Tuning an antibody against a phage integrase domain

The target is the N-terminal SAM-like domain of a phage integrase from Actinomycetes.

Target: MKREAVIKKIKKEAIRQGLEFRREESTRHTRIYVGAFWSNLGRHSEIDDVTVKKFFNQFQDVLGKGWWR

Starting antibody Fv, with heavy (HC) and light (LC) chains each numbered sequentially: VH: QVQLVESGGGVVRPGRSLRLSCAASGFTFSKYGMNWVRQAPGKGLEWVAYITVVVQLKYYRDSVKGRFTISRDDSKNTLYLQMNSLRTEDTAVYYCARASFVTESPDFTFRVMDVWGLGTTVTVSS VL: DIVMTQSPLSLSVTPGEPASISCRSSQSLLDSFGNNYLDWYLQKPGHSPQLLIYLASNRFSGVPDRFSGSGSGTEYTLKISRVEAEDVGVYYCMQRLQYPYTFGQGTKLEIK

Predicted complex (target, then binder):
């Protein structure tokens, strides 16, 4: 999955749920905030399906279990 | 005709409980996060709590955590604030306020409180 | 908590003259993309609050263009180019960078 598509999917769901979204760039990572929660996403342009699912699961407490499906 | 109307305020002694309601009309309530904001007599505004849609995550100011519970019933278009163990410093007019997004970009979104209710008065005194 | 400090706390203005209200935060409200997480509200006498300015400088829908916001980081200003009688009330700045969201103590605007 493209890196920007991963970020866009998180952003769309945050908006749908009434949670603020923002991203902060650093040299090695993008920090993705949804409400008070955040996690870092690496800068690889393409991300394998297993890594994408793991990353989406990190947001399950704020966006719900299986929110990306 | 977007409208929010609070109710359930009253005069109570310290240590008692009250439940505030905020009835929404004129918009799809289930699509909007909701805030409670209070104002003590002769004082400024103080944010109290926020609730999201779907997962219904709840955020509170520290002074009310463990005593107040924000909740919503989307089938009744109603926001609630359950206030337990009330203290004299909880005396205020309580407003509910709708959260709306006003800016969208690739990098962030931003919520504002665009519609406010009329307020309901809570007085906690000996 | 981010402390928001307003000055002056009270302001008396002749109709048609400008007014300026300052707001300072105990830490920067600026993110890495240049956004300032600062809003301005007006509470008219006997009314609930209403939004005027969001993200420091953006007028909310229906707000007259005599209202403008500016500032960055820790210092913000609300300006009214020509005060009208309907502008009477208490003005609040509010930060929304992090929970808990916090307001300034308010600035009461009066007509003299």
């Amino acid at each position: 999955m493209k890196r920007e598509a991963v970020i866009k999917k998180i952003k769309k769901e945050a908006i749908r749920q009434g949670l603020e979204f923002r991203r902060e760039e650093s040299t090695r990572h993008t920090r993705i905030y949804v409400g008070a929660f955040w996690s870092n996403l690496g800068r690889h342009s393409e991300i394998d399906d297993v890594t994408v699912k793991k990353f989406f699961n990190q947001f399950q407490d704020v966006l719900g279990k299986g929110w990306w499906r | 005709q977007v409208q929010l109307v609070e109710s359930g305020g009253g005069v109570v002694r310290p240590g008692r409980s009250l439940r505030l309601s905020c009835a929404a009309s004129g918009f799809t309530f289930s699509k909007y996060g909701m805030n409670w904001v209070r104002q003590a007599p002769g004082k400024g505004l103080e944010w109290v709590a926020y609730i999201t849609v779907v997962v219904q995550l709840k955020y509170y100011r520290d002074s009310v955590k463990g005593r107040f519970t924000i909740s919503r019933d989307d089938s009744k278009n109603t926001l609630y604030l359950q206030m337990n163990s009330l203290r004299t410093e909880d005396t205020a007019v309580y407003y509910c306020a709708r959260a709306s997004f006003v800016t969208e970009s690739p990098d962030f979104t931003f919520r504002v409180m665009d519609v406010w209710g009329l307020g309901t008065t809570v007085t906690v005194s000996s | 908590d981010i402390v928001m400090t307003q000055s002056p706390l009270s302001l008396s203005v002749t109709p048609g003259e400008p007014a300026s209200i300052s707001c300072r935060s105990s830490q920067s409200l600026l993110d890495s993309f240049g956004n300032n997480y600062l809003d301005w509200y007006l509470q008219k006498p006997g009314h609930s609050p209403q939004l005027l300015i969001y993200l420091a400088s953006n007028r909310f829908s229906g707000v007259p263009d005599r209202f403008s916001g500016s500032g960055s980081g820790t210092e913000y200003t609300l300006k009214i180019s020509r005060v009208e009688a309907e502008d009477v009330g208490v003005y609040y700045c509010m930060q929304r960078l992090q929970y808990p969201y916090t307001f300034g103590q308010g600035t009461k605007l009066e007509i003299k």

Nothing was tested at the bench, so all structures and binding outcomes are predictions.

What happens when LC Y99R and Y101K make two CDR-L3 tyrosines basic? The starting design, our template, has no reliable placement on the target, so their contacts are unknown.

Result: Predicted binding is weaker. The mutant cannot be placed reliably either, leaving no contacts to explain why.

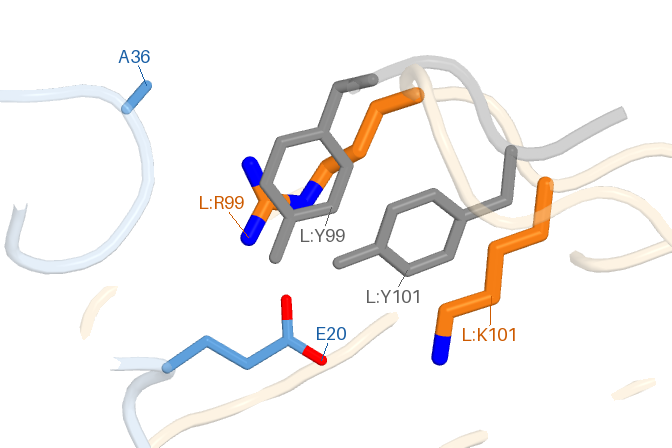
LC Y99R and Y101K (old side chains gray, new orange), with target Glu20 and Ala36 (blue). Throughout, dashed lines are the polar contacts of just the one model drawn; the text follows the consensus of the predictions, so the two can differ.

What about HC D107T and F110Y, which remove a charge and add a hydroxyl in CDR-H3?

Result: This better predicted binder becomes the template. It docks convincingly, with HC Thr107 lying against target Arg23, their backbones hydrogen-bonded, while HC Tyr110 grazes target Glu20. Either mutation could be responsible.

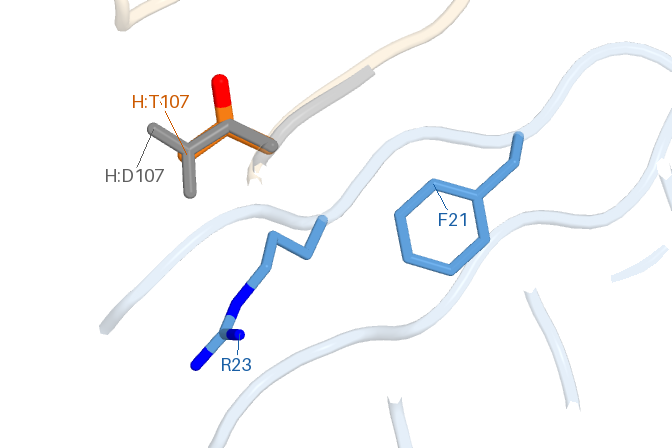
HC D107T, with target Phe21 and Arg23.

HC Val54 rests against target Gln17, and HC Phe108 against target Arg22. What does enlarging both, with V54L and F108W, do?

Result: The pair is predicted to be harmful. The docking becomes uncertain again, perhaps because one site or both lack room.

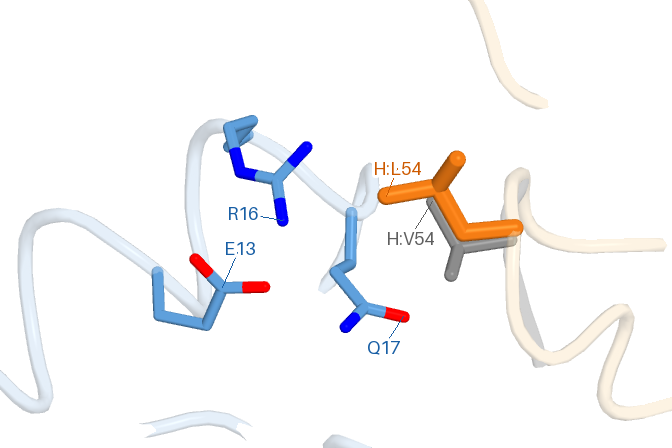
HC V54L, with target Glu13, Arg16 and Gln17.

LC Arg96 forms a salt bridge with target Glu20. What if R96A removes it?

Result: The mutation is predicted to be harmless, but is not kept. Alanine makes no lasting contact, while LC Tyr99 gains a hydrogen bond to target Glu20, which may compensate.

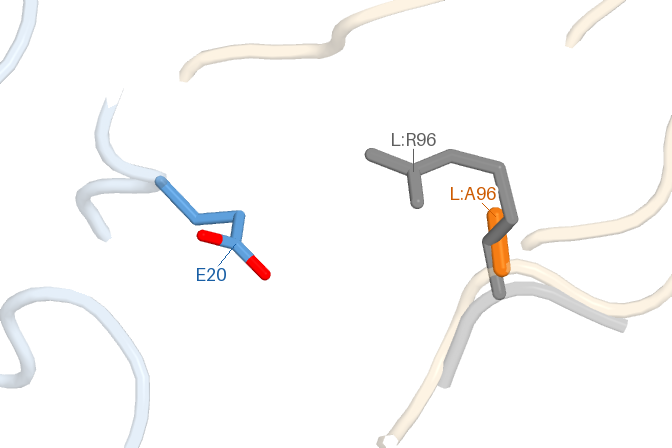
LC R96A, with target Glu20.

HC Arg111, in CDR-H3, meets target Glu20 through a salt bridge and a backbone hydrogen bond. How does R111L fare?

Result: Predicted binding is much stronger, and the mutant becomes the template. Leucine still touches Glu20, while LC Ser32 gains hydrogen bonds to target Glu24 and LC Tyr37 reaches target Arg22. A compact, neutral side chain may let CDR-L1 settle closer.

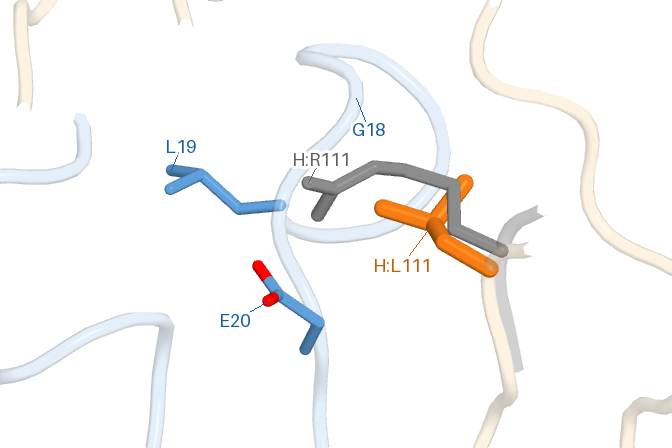
HC R111L, with target Gly18, Leu19 and Glu20.

HC Thr107 pairs with the backbone of target Arg23, and LC Asp31 brushes target Arg22 and Glu24. What follows from HC T107E with LC D31K?

Result: Predicted binding is about the same, and the template stays. The backbone pairing survives, and LC Lys31 contacts target Arg22 despite their like charges. Gains and losses elsewhere may cancel.

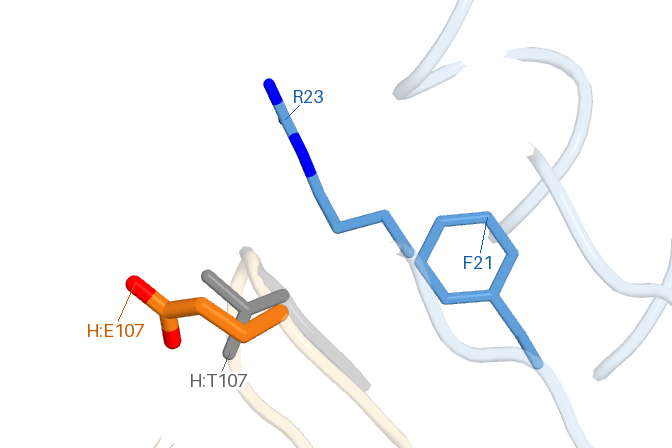
HC T107E, with target Phe21 and Arg23.

HC Val55 touches target Leu63, and HC Leu111 touches target Glu20. What if V55T and L111K make both polar?

Result: This is a much poorer predicted binder, although the threonine hydrogen-bonds to target Gln17 and the lysine forms a salt bridge with Glu20. Stripping water from polar groups may cost more than these bonds repay. That fits the earlier arginine, though neither mutation is isolated here.

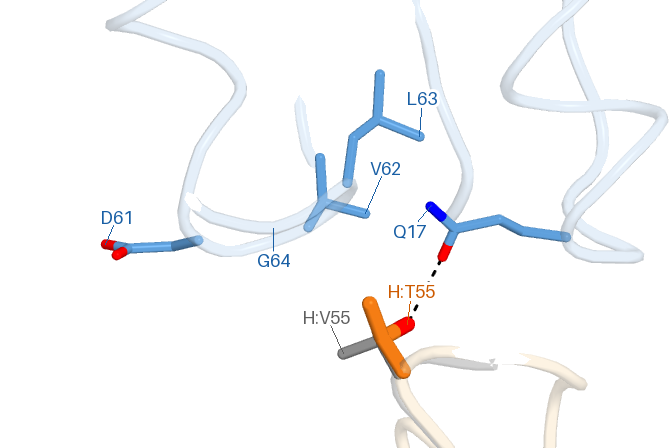
HC V55T, with target Gln17, Val62 and Leu63.

What does HC T107D do alone, restoring aspartate where threonine lies against target Arg23?

Result: Predicted binding is weaker, suggesting that threonine contributed to the earlier gain. The Arg23 contacts persist, but HC Glu104 loses its salt bridge to target Lys11. The mutant carrying T107E lost that too without penalty, so the contacts do not explain the difference.

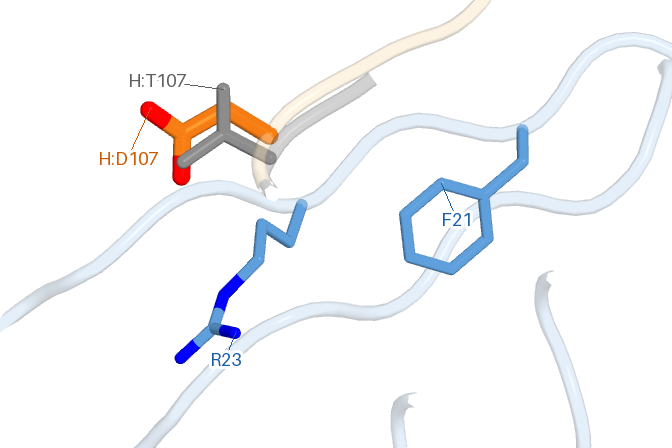
HC T107D, with target Phe21 and Arg23.

How does HC V55L fare, putting a larger hydrophobic residue where valine meets target Leu63?

Result: Predicted binding hardly changes, so the template keeps valine. Leucine also reaches target Gln17 and Gly64, perhaps offset by HC Tyr59 losing its packing against target Ala36.

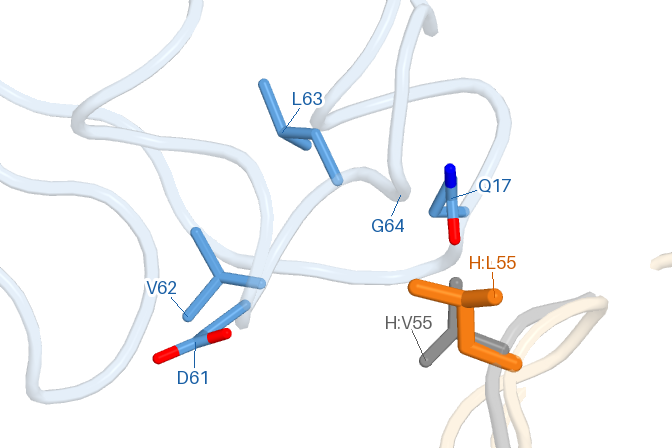
HC V55L, with target Gln17, Leu63 and Gly64.

HC Thr52 sits against target Leu19, while LC Leu97 skims target Arg22. What comes of HC T52I with LC L97I?

Result: The pair is predicted to be very harmful. HC Ile52 adds contact with target Gln17, LC Ile97 remains peripheral, and LC Tyr99 loses packing against target Glu20. These modest shifts leave the large drop unexplained.

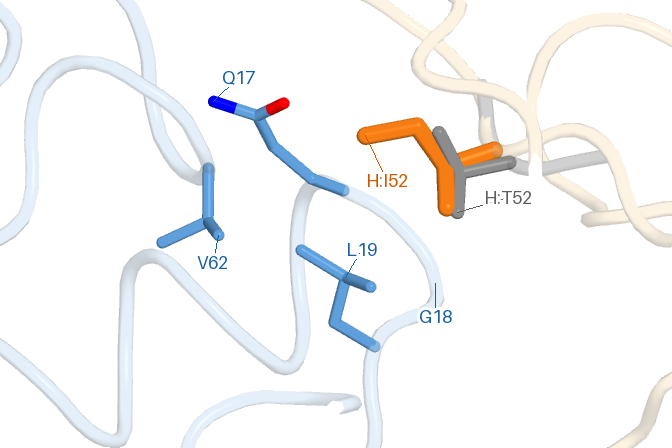
HC T52I, with target Gln17, Leu19 and Val62.

What if HC L111Y puts an aromatic ring where leucine meets target Glu20?

Result: Predicted binding is far weaker. The tyrosine touches target Gly18 and Glu20 and hydrogen-bonds to the backbone of target Ile15, but LC Tyr99 loses its hold on Glu20. The bulky ring probably disturbs that arrangement.

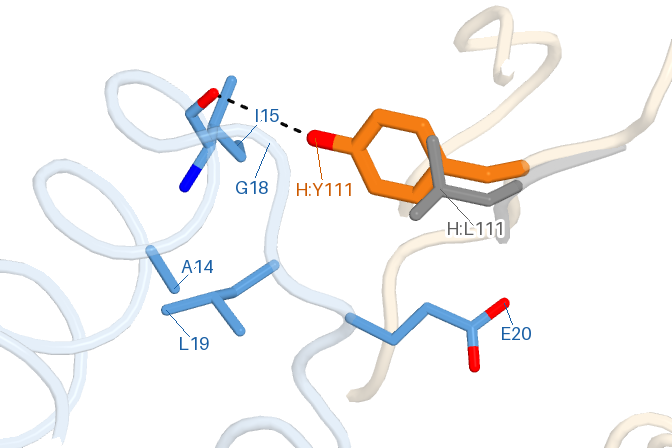
HC L111Y, with target Ile15, Gly18 and Glu20.

HC Leu57 leans on target Val62, and LC Asp31 lightly contacts target Arg22 and Glu24. What do HC L57G and LC D31E do together?

Result: They make a much poorer predicted binder. Glycine holds no stable contact, and the glutamate stays marginal. HC Val55 leaves target Leu63, and LC Ser32 loses its bonds to target Glu24, so both CDR-H2 and CDR-L1 may have loosened.

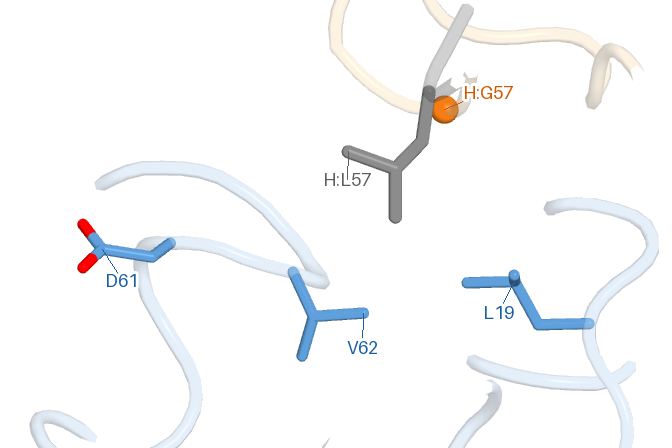
HC L57G, with target Leu19, Asp61 and Val62.

HC Thr109 touches target Lys11 and Ile15 and bonds to the backbone of target Phe21. LC Tyr99 hydrogen-bonds to target Glu20 and covers target Gly35 and Ala36. How do HC T109V and LC Y99K fare?

Result: Predicted binding is much weaker. Valine keeps the backbone pairing with Phe21 but lacks threonine's hydroxyl bond, and lysine trades the ring's contacts for a salt bridge to Glu20. Either loss could matter.

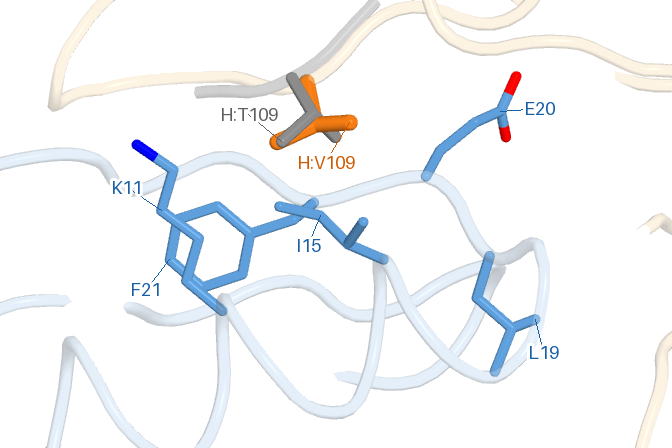
HC T109V, with target Lys11, Ile15 and Phe21.

In CDR-H3, HC Thr103 makes no lasting contact, and HC Pro106 grazes target Lys11, Phe21 and Arg23. What happens with T103V and P106D?

Result: The pair is predicted to be helpful and joins the template. HC Asp106 takes over the salt bridge to Lys11 from HC Glu104, and HC Thr109 gains packing against Phe21. The new charge pairing is a plausible cause, though HC Val103, still without steady contact, could act indirectly.

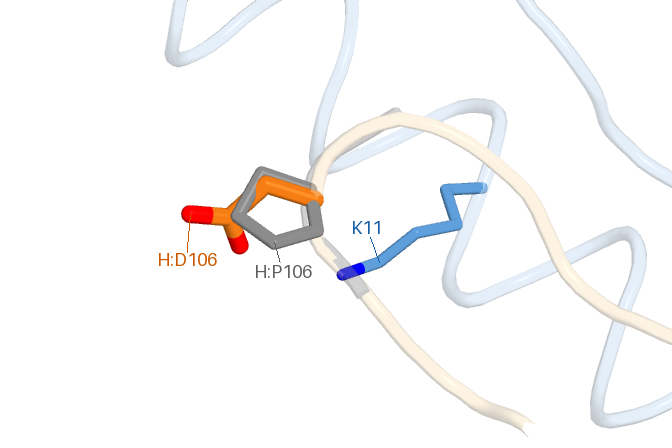
HC P106D, with target Lys11.

HC Phe101 lies across target Ile15, Gly18 and Leu19. What does the larger ring of F101W do?

Result: Predicted binding is weaker. Tryptophan adds a hydrogen bond to the Ile15 backbone and reaches target Glu20, but LC Tyr99 loses packing against target Glu20 and Ala36. As with HC L111Y, extra bulk may displace a useful neighbor.

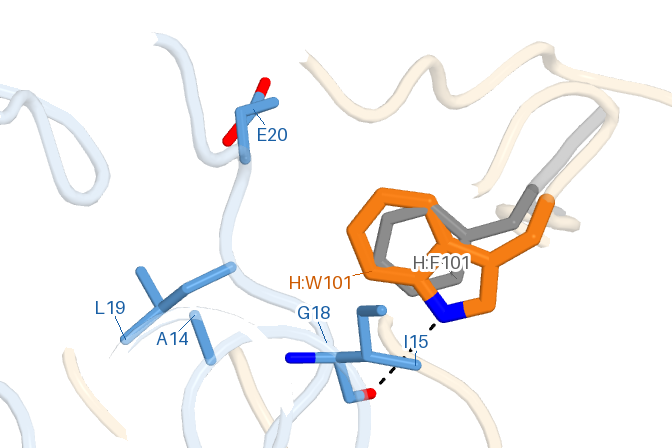
HC F101W, with target Ile15, Gly18, Leu19 and Glu20.

The best design carries HC T103V, P106D, D107T, F110Y and R111L, with LC unchanged. It is a far better predicted binder than the start, with a confidently modelled interface.

Final design: VH: QVQLVESGGGVVRPGRSLRLSCAASGFTFSKYGMNWVRQAPGKGLEWVAYITVVVQLKYYRDSVKGRFTISRDDSKNTLYLQMNSLRTEDTAVYYCARASFVVESDTFTYLVMDVWGLGTTVTVSS VL: DIVMTQSPLSLSVTPGEPASISCRSSQSLLDSFGNNYLDWYLQKPGHSPQLLIYLASNRFSGVPDRFSGSGSGTEYTLKISRVEAEDVGVYYCMQRLQYPYTFGQGTKLEIK

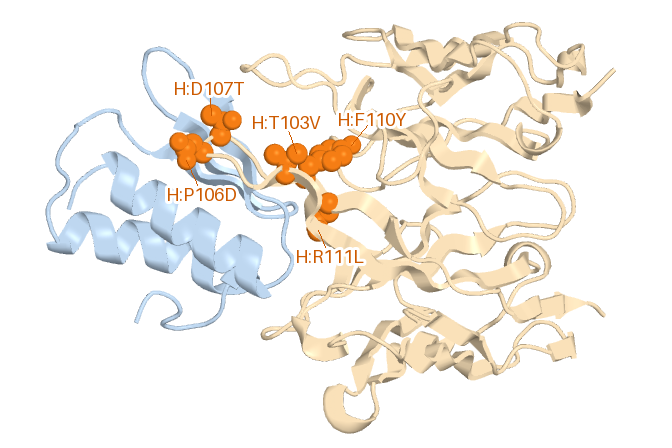
The final complex, with the target pale blue, the binder pale orange and mutated side chains as orange spheres.

The predictions favor a CDR-H3 that pairs with the target's strand at Phe21 and Arg23, using threonines at HC 109 and 107, with an acidic residue near target Lys11. They prefer leucine at HC 111 and phenylalanine at HC 101, apparently leaving LC Tyr99 and Tyr101 free to hydrogen-bond to target Glu20. Hydrophobic HC Val55 and Leu57 cover target Leu63 and Val62, HC Thr52 and Tyr59 meet target Leu19, and small, polar LC Ser32 bonds to target Glu24.

They disfavor aspartate at HC 107 and bulkier rings at HC 101 or 111. They also give no reason to chase salt bridges to target Glu20: the one from LC Arg96 was dispensable, and designs with a basic residue at HC 111 or LC 99 were poorer predicted binders, though most carried a second mutation.